User: The target is Cu-Zn superoxide dismutase from Mucorales.

Target sequence: MRFSAIAFAVASATVSLASAQSISAVAYLNSSSVNGLVYFYQENFDSPTRIIANITGLTAGEHGIHIHQFGDLSNGCTSTGSHYNPFNMTHGGPDASERHVGDLGNIVVDNTTGLALLNITSDYVKLKHHTSVIGRAVVVHSDRDDYGLGGSPLSNTTGNAGSRVACGVIGYSSTA

Starting binder: MNPAEEAVMAIKNAPIEEVAEKTKEAIKEPEFDYDEVLGAGQLLKKTGQKEKLKILLDVAKENPKFDPYIEEIDKLQ

This is the structural model for those sequences.
């Protein structure tokens, strides 16, 4: 019977036993005064991604940090486009269920060392997925991200974080 | 206010006959991208300024800068 071949083909489907593979990525942020590294680590395919940033040269206080859609640095940081938003959501804080995939919140300058450190985990940022952030850009901003709560006309889009002071393309890391 | 906020407020507060010009001036700046169009559009919608909203979105749709966002711009109306 002609339909027996279709059932046979379905019955031959193999179960994928692909082992979970960790993935590491890095963005090097480089400008005249603001420099740093943003590391990404995803333990396996569906794990949350750990994001660790170490940035120097930022002014005191909080600075918005986001993943932007394009790893295009052909016109400095402006060619990176808008916040990476594959699910068409509004801007939010890094823990808000309603946020862009690229919404990482704020990095804060330690007044004692002048060093800005970020250490977060994101359920939305992926390195091995159709919404992967590989090849996109990290951008750090001049002002604080208000998490969409600031009441500005820009709160729900950019978090009113101001201009782009440094950026870098996210690529696979040579080290794990 | 930062320059992007200033541009959004300039569009919102402009007489209707100036909205197209104000929008064109704003989108010439690299920092005034789709998110700023969306912020301005949401503000005009929230304040009931639908004629200005239409002008804003028509000007944005005519600029090649926003070609990737045409579907999203249409949703604002």
């Amino acid at each position: 019977m002609r339909f027996s071949a279709i059932a046979f083909a379905v019955a031959s489907a193999t179960v994928s036993l692909a082992s979970a593979q960790s993935i590491s990525a890095v963005a090097y942020l480089n400008s005249s005064s603001v420099n740093g590294l943003v590391y990404f680590y995803q333990e396996n395919f569906d794990s949350p991604t750990r994001i660790i940033a170490n940035i120097t040269g930022l002014t005191a206080g909080e600075h918005g940090i986001h993943i932007h859609q394009f790893g295009d640095l052909s016109n400095g940081c402006t060619s990176t486009g808008s916040h990476y938003n594959p699910f068409n959501m509004t801007h939010g804080g890094p823990d808000a269920s309603e946020r862009h995939v690229g919404d990482l919140g704020n990095i804060v300058v330690d007044n004692t060392t002048g060093l800005a450190l970020l250490n977060i985990t994101s359920d939305y940022v992926k390195l091995k997925h159709h919404t992967s952030v590989i090849g996109r850009a990290v951008v750090v901003h001049s002002d604080r991200d208000d998490y969409g709560l600031g009441g500005s006309p820009l709160s729900n889009t950019t978090g009113n974080a101001g201009s782009r002071v440094a950026c870098g393309v996210i690529g696979y890391s040579s080290t794990a | 206010m930062n320059p992007a906020e200033e541009a959004v407020m300039a569009i919102k507060n402009a007489p209707i006959e100036e909205v197209a010009e104000k929008t064109k001036e704003a989108i010439k700046e690299p920092e005034f991208d789709y998110d700023e169009v969306l912020g301005a559009g949401q503000l005009l919608k929230k304040t009931g300024q639908k004629e200005k909203l239409k002008i804003l979105l028509d000007v944005a749709k005519e600029n090649p800068k926003f070609d990737p966002y045409i579907e999203e711009i249409d949703k604002l109306q």

All structures and binding effects here are computed estimates, untested by experiment.

Tell me if the binder substitution Y34R compromises binding.

Expert: Yes, predicted binding is compromised. Y34, in helix 3, only grazes target S82, and the mutant cannot be placed reliably, so contacts don't explain the loss.

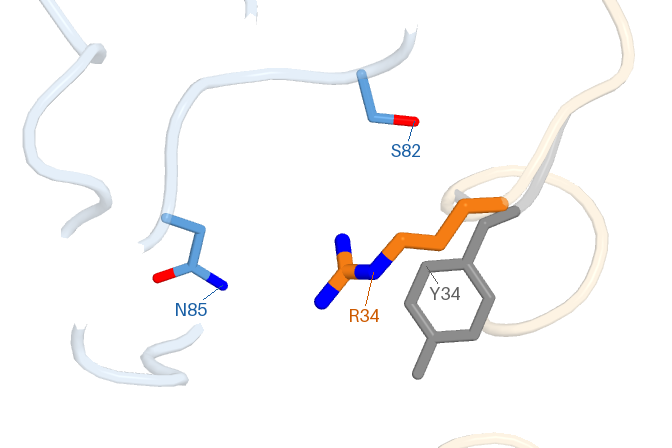
Y34R near target S82 and N85, with the old side chain gray, the new one orange and target residues blue. Throughout, dashed lines are the polar contacts of just the one model drawn; the text follows the consensus of the predictions, so the two can differ.

User: Give a verdict on E36D: tighter, looser or the same?

Expert: Tighter, as modelled, so this becomes the template. Both acids rest against target L154 from helix 3. The shorter one may let the binder settle differently: its E31 gains contact with target T78 and R164, and its D33 with target G81, although its D35 loses a hydrogen bond to target S82.

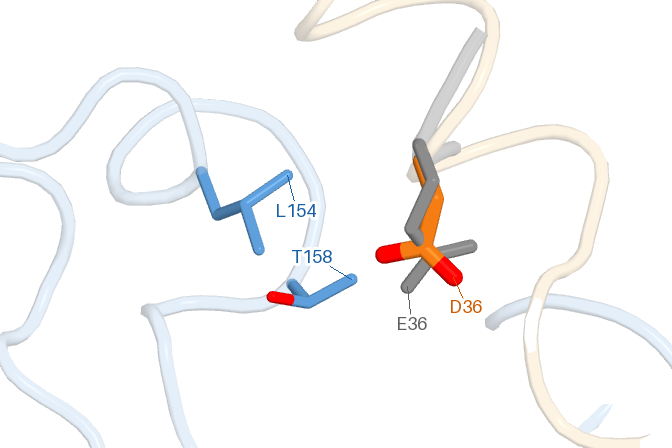
E36D beside target L154 and T158.

User: Does the A4H mutant lose affinity?

Expert: No, it gains predicted affinity and is carried forward. In helix 1, alanine hardly reaches target L154, whereas the larger histidine lies against target G162. Binder E31 and D35 gain hydrogen bonds to target S163 and S82 respectively, perhaps outweighing lost packing on target T78 and R164.

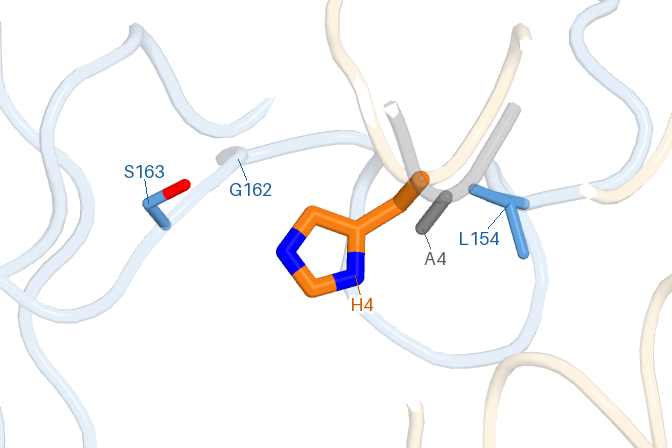
A4H with target L154, G162 and S163.

User: Does G39A leave binding intact?

Expert: No, it impairs computed binding. Glycine in helix 3 skims target P153, L154 and T157, while alanine presses on the first two. Added contact doesn't help, suggesting there is little room for a side chain.

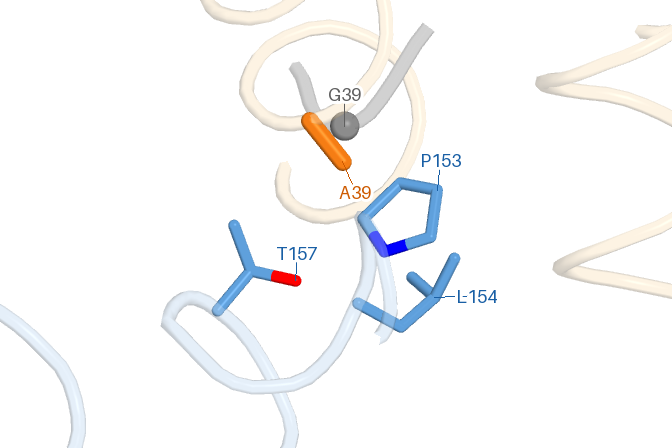
G39A facing target P153, L154 and T157.

User: Compared with the template, does Q42L improve binding?

Expert: No, predicted binding declines sharply. Glutamine in helix 3 brushes target T157, but leucine finds no lasting contact. Binder V8 also loses its packing on target L154, which may cost more than new contacts elsewhere repay.

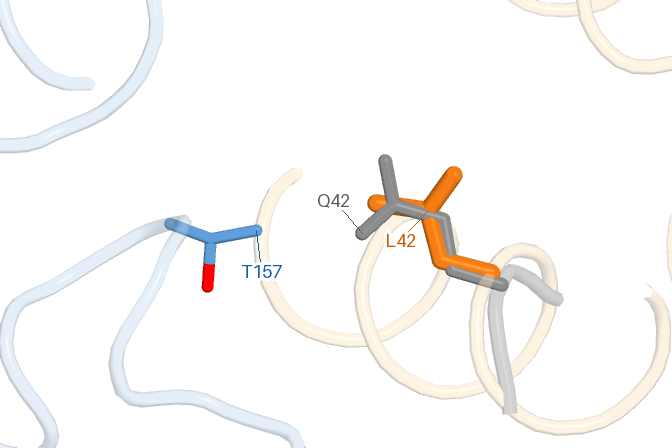
Q42L near target T157.

User: Tell me if N2K compromises binding.

Expert: Yes, severely, by prediction. This loop asparagine hydrogen-bonds to target N160 and rests on target G162. The mutant has no dependable pose, but a long, charged lysine probably cannot replace that compact amide.

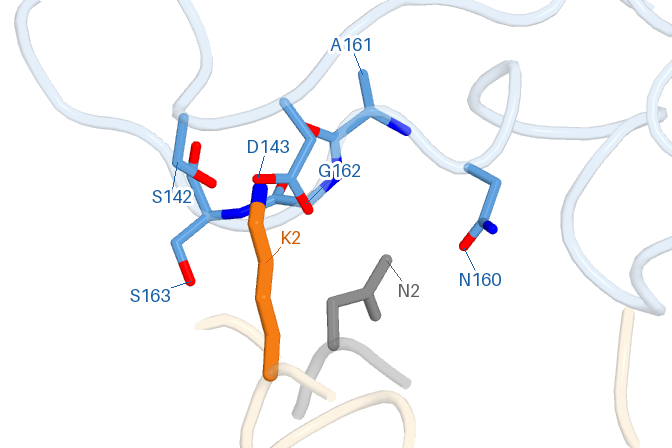
N2K overlaid on the template's pose, near target D143, N160 and G162.

User: What is the verdict on G39I: tighter, looser or the same?

Expert: Much looser, as modelled. Its placement is uncertain, but a bulky, branched side chain plausibly crowds target P153, L154 and T157, which glycine just touches. That fits the milder loss with alanine.

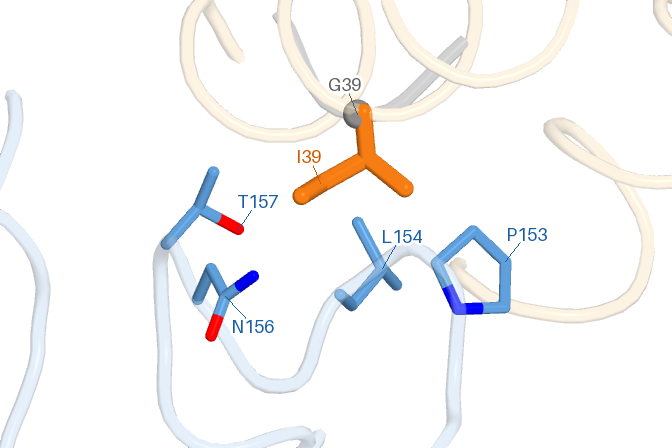
G39I overlaid on the template's pose, near target P153, L154 and T157.

User: Does the L38Q mutant lose affinity?

Expert: No, it gains predicted affinity and becomes the template. Both side chains lean on target T157 from helix 3, and binder Y69 loses a hydrogen bond to the backbone of target S82. The contacts don't explain the gain, though an amide may suit this polar spot better.

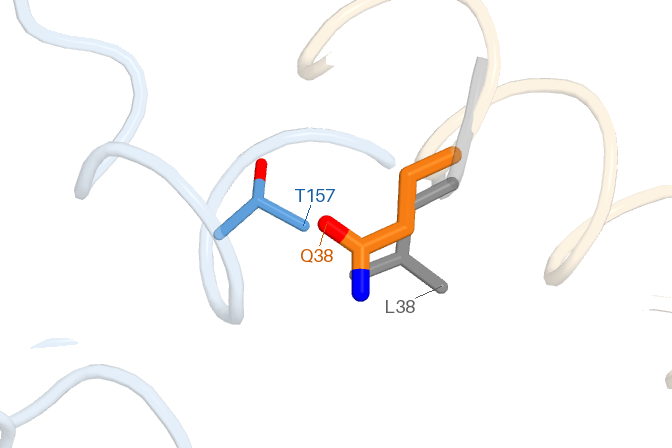
L38Q beside target T157.

User: Does Q42R leave binding intact?

Expert: No, it is expected to impair binding. Glutamine grazes target T157, and arginine adds only glancing contact with target T90 and N156. As leucine also loses, a neutral polar side chain may fit best.

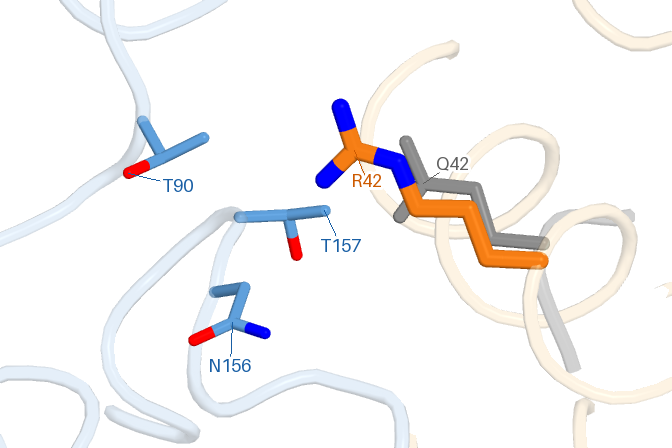
Q42R with target T90, N156 and T157.

User: Against the template, does M9Y improve binding?

Expert: No, computed binding declines. In helix 1, tyrosine lies against target P153, which methionine scarcely reaches, and the binder adds contacts with target N160 and R164. These gains leave the decline unexplained.

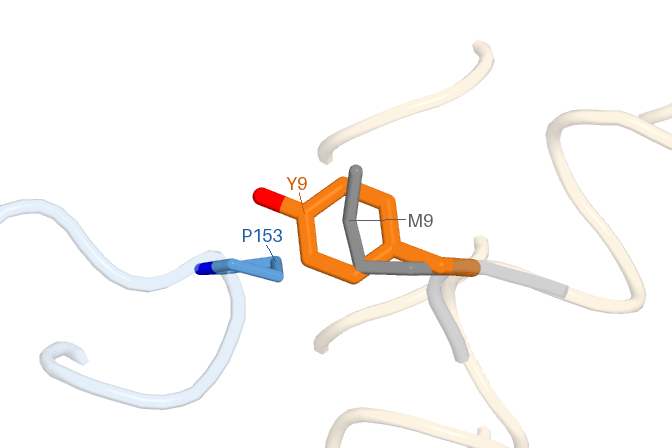
M9Y beside target P153.

User: Tell me if D35T compromises binding.

Expert: Yes, predicted binding suffers greatly. Aspartate in helix 3 hydrogen-bonds to target S82 and forms a salt bridge with target R164. Threonine keeps the packing on target S82 and T158, but loses both polar links with nothing in exchange, which is the likely cause.

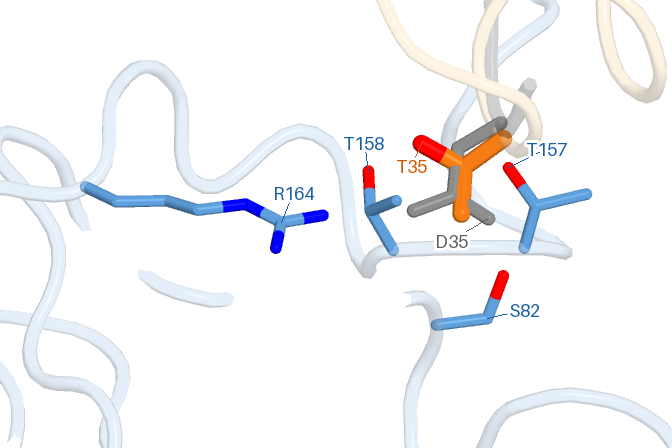
D35T among target S82, T158 and R164.

User: Give a verdict on P68I: tighter, looser or the same?

Expert: Tighter, by prediction, and the substitution joins the template. The loop proline has no consistent partner, whereas isoleucine meets target F70. Hydrophobic packing against that aromatic ring probably supplies the gain.

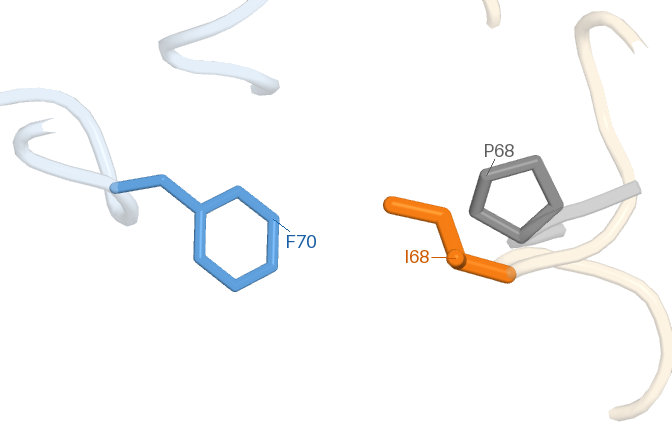
P68I near target F70.

User: Does the V8A mutant lose affinity?

Expert: Yes, much of its predicted affinity is lost. Valine in helix 1 spans target P153 and L154, while alanine reaches only P153. This nonpolar patch seems to need the fuller cover.

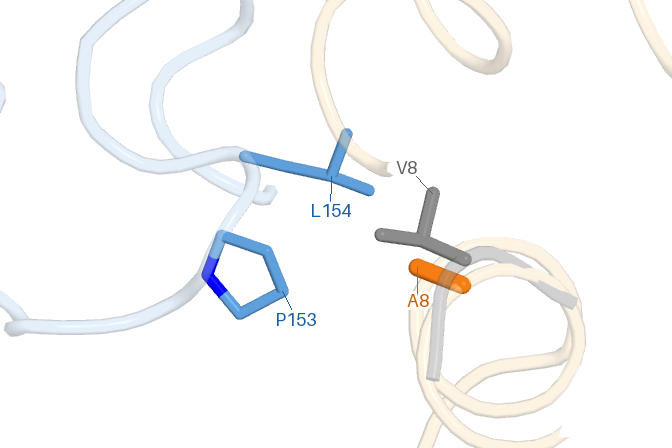
V8A facing target P153 and L154.

User: Does Y34T leave binding intact?

Expert: No, it impairs modelled binding. Tyrosine skims target S82, threonine skims target G81 and S82, and binder Q38 loses contact with target T157. Since arginine also loses here, the aromatic ring may help position helix 3.

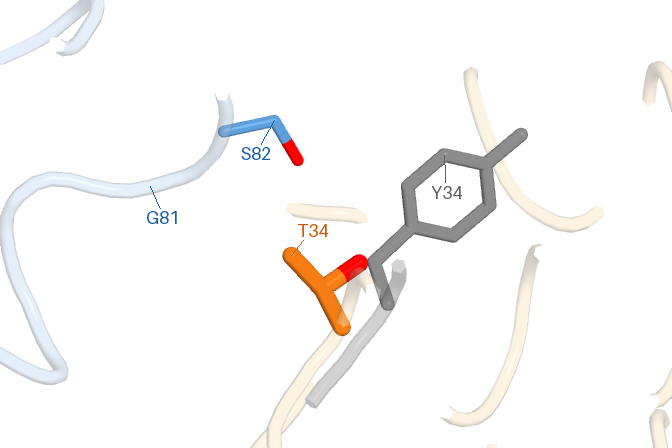
Y34T near target G81 and S82.

User: Compared with the template, does D35Q improve binding?

Expert: No, predicted binding is on a par, so the template keeps D35. Glutamine gives up the hydrogen bond to target S82 and the salt bridge to target R164, but bonds to the backbone of target H83 and T157. That may provide the compensation threonine lacks.

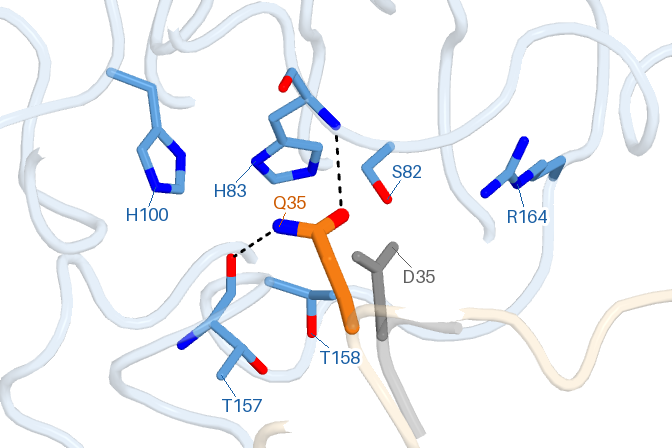
D35Q among target S82, H83, T157 and R164.

User: Tell me if H4Q compromises binding.

Expert: Yes, computed binding is compromised. Both residues contact target G162, but the template's histidine also hydrogen-bonds to target S163. That bond disappears, as do binder E31's bond to the same serine and binder D35's salt bridge to target R164. Despite some new packing elsewhere, the loss suggests that histidine supports a polar network.

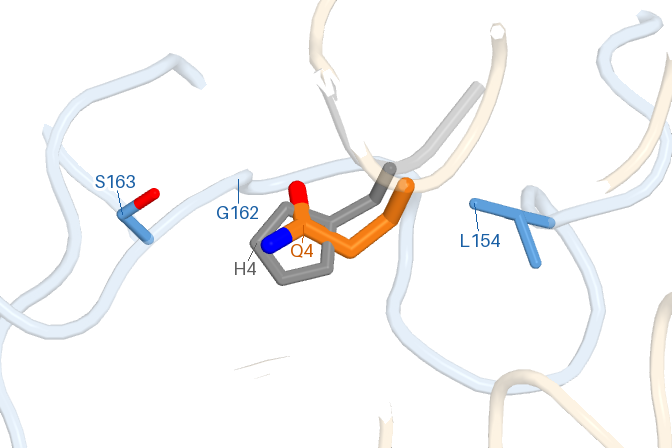
H4Q with target L154, G162 and S163.

User: Which design is best overall, and what does this target want from a binder?

Expert: The best carries A4H, E36D, L38Q and P68I, and is predicted to bind far better than the starting binder.

Final sequence: MNPHEEAVMAIKNAPIEEVAEKTKEAIKEPEFDYDDVQGAGQLLKKTGQKEKLKILLDVAKENPKFDIYIEEIDKLQ

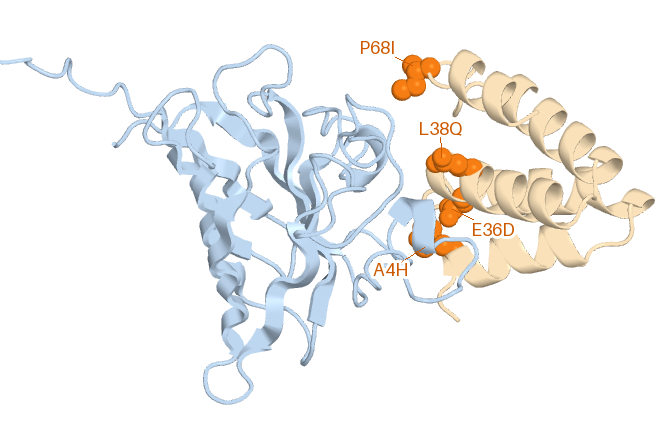
The final complex, with the target pale blue, the binder pale orange and substituted side chains as orange spheres.

The predictions favor a polar network over the target's loops. Binder N2 offers a short amide to target D143 and N160, binder E5 bonds to target S152 and N160, and binder H4 and E31 bond to target S163. The binder's acidic D33 and D35 pair with target R164, although glutamine serves about equally at 35 through other hydrogen bonds.

They also favor nonpolar side chains on the target's hydrophobic spots: binder V8 on P153 and L154, binder L43 on P153, and binder I68 on F70. Along helix 3, they prefer tyrosine at 34, aspartate at 36, glycine at 39, and glutamine at 38 and 42.

In the binder, they argue against added bulk at 39, alanine at 8, lysine at 2, threonine at 35, and leucine or arginine at 42. Extra contact alone does not ensure better predicted binding, as G39A and M9Y show.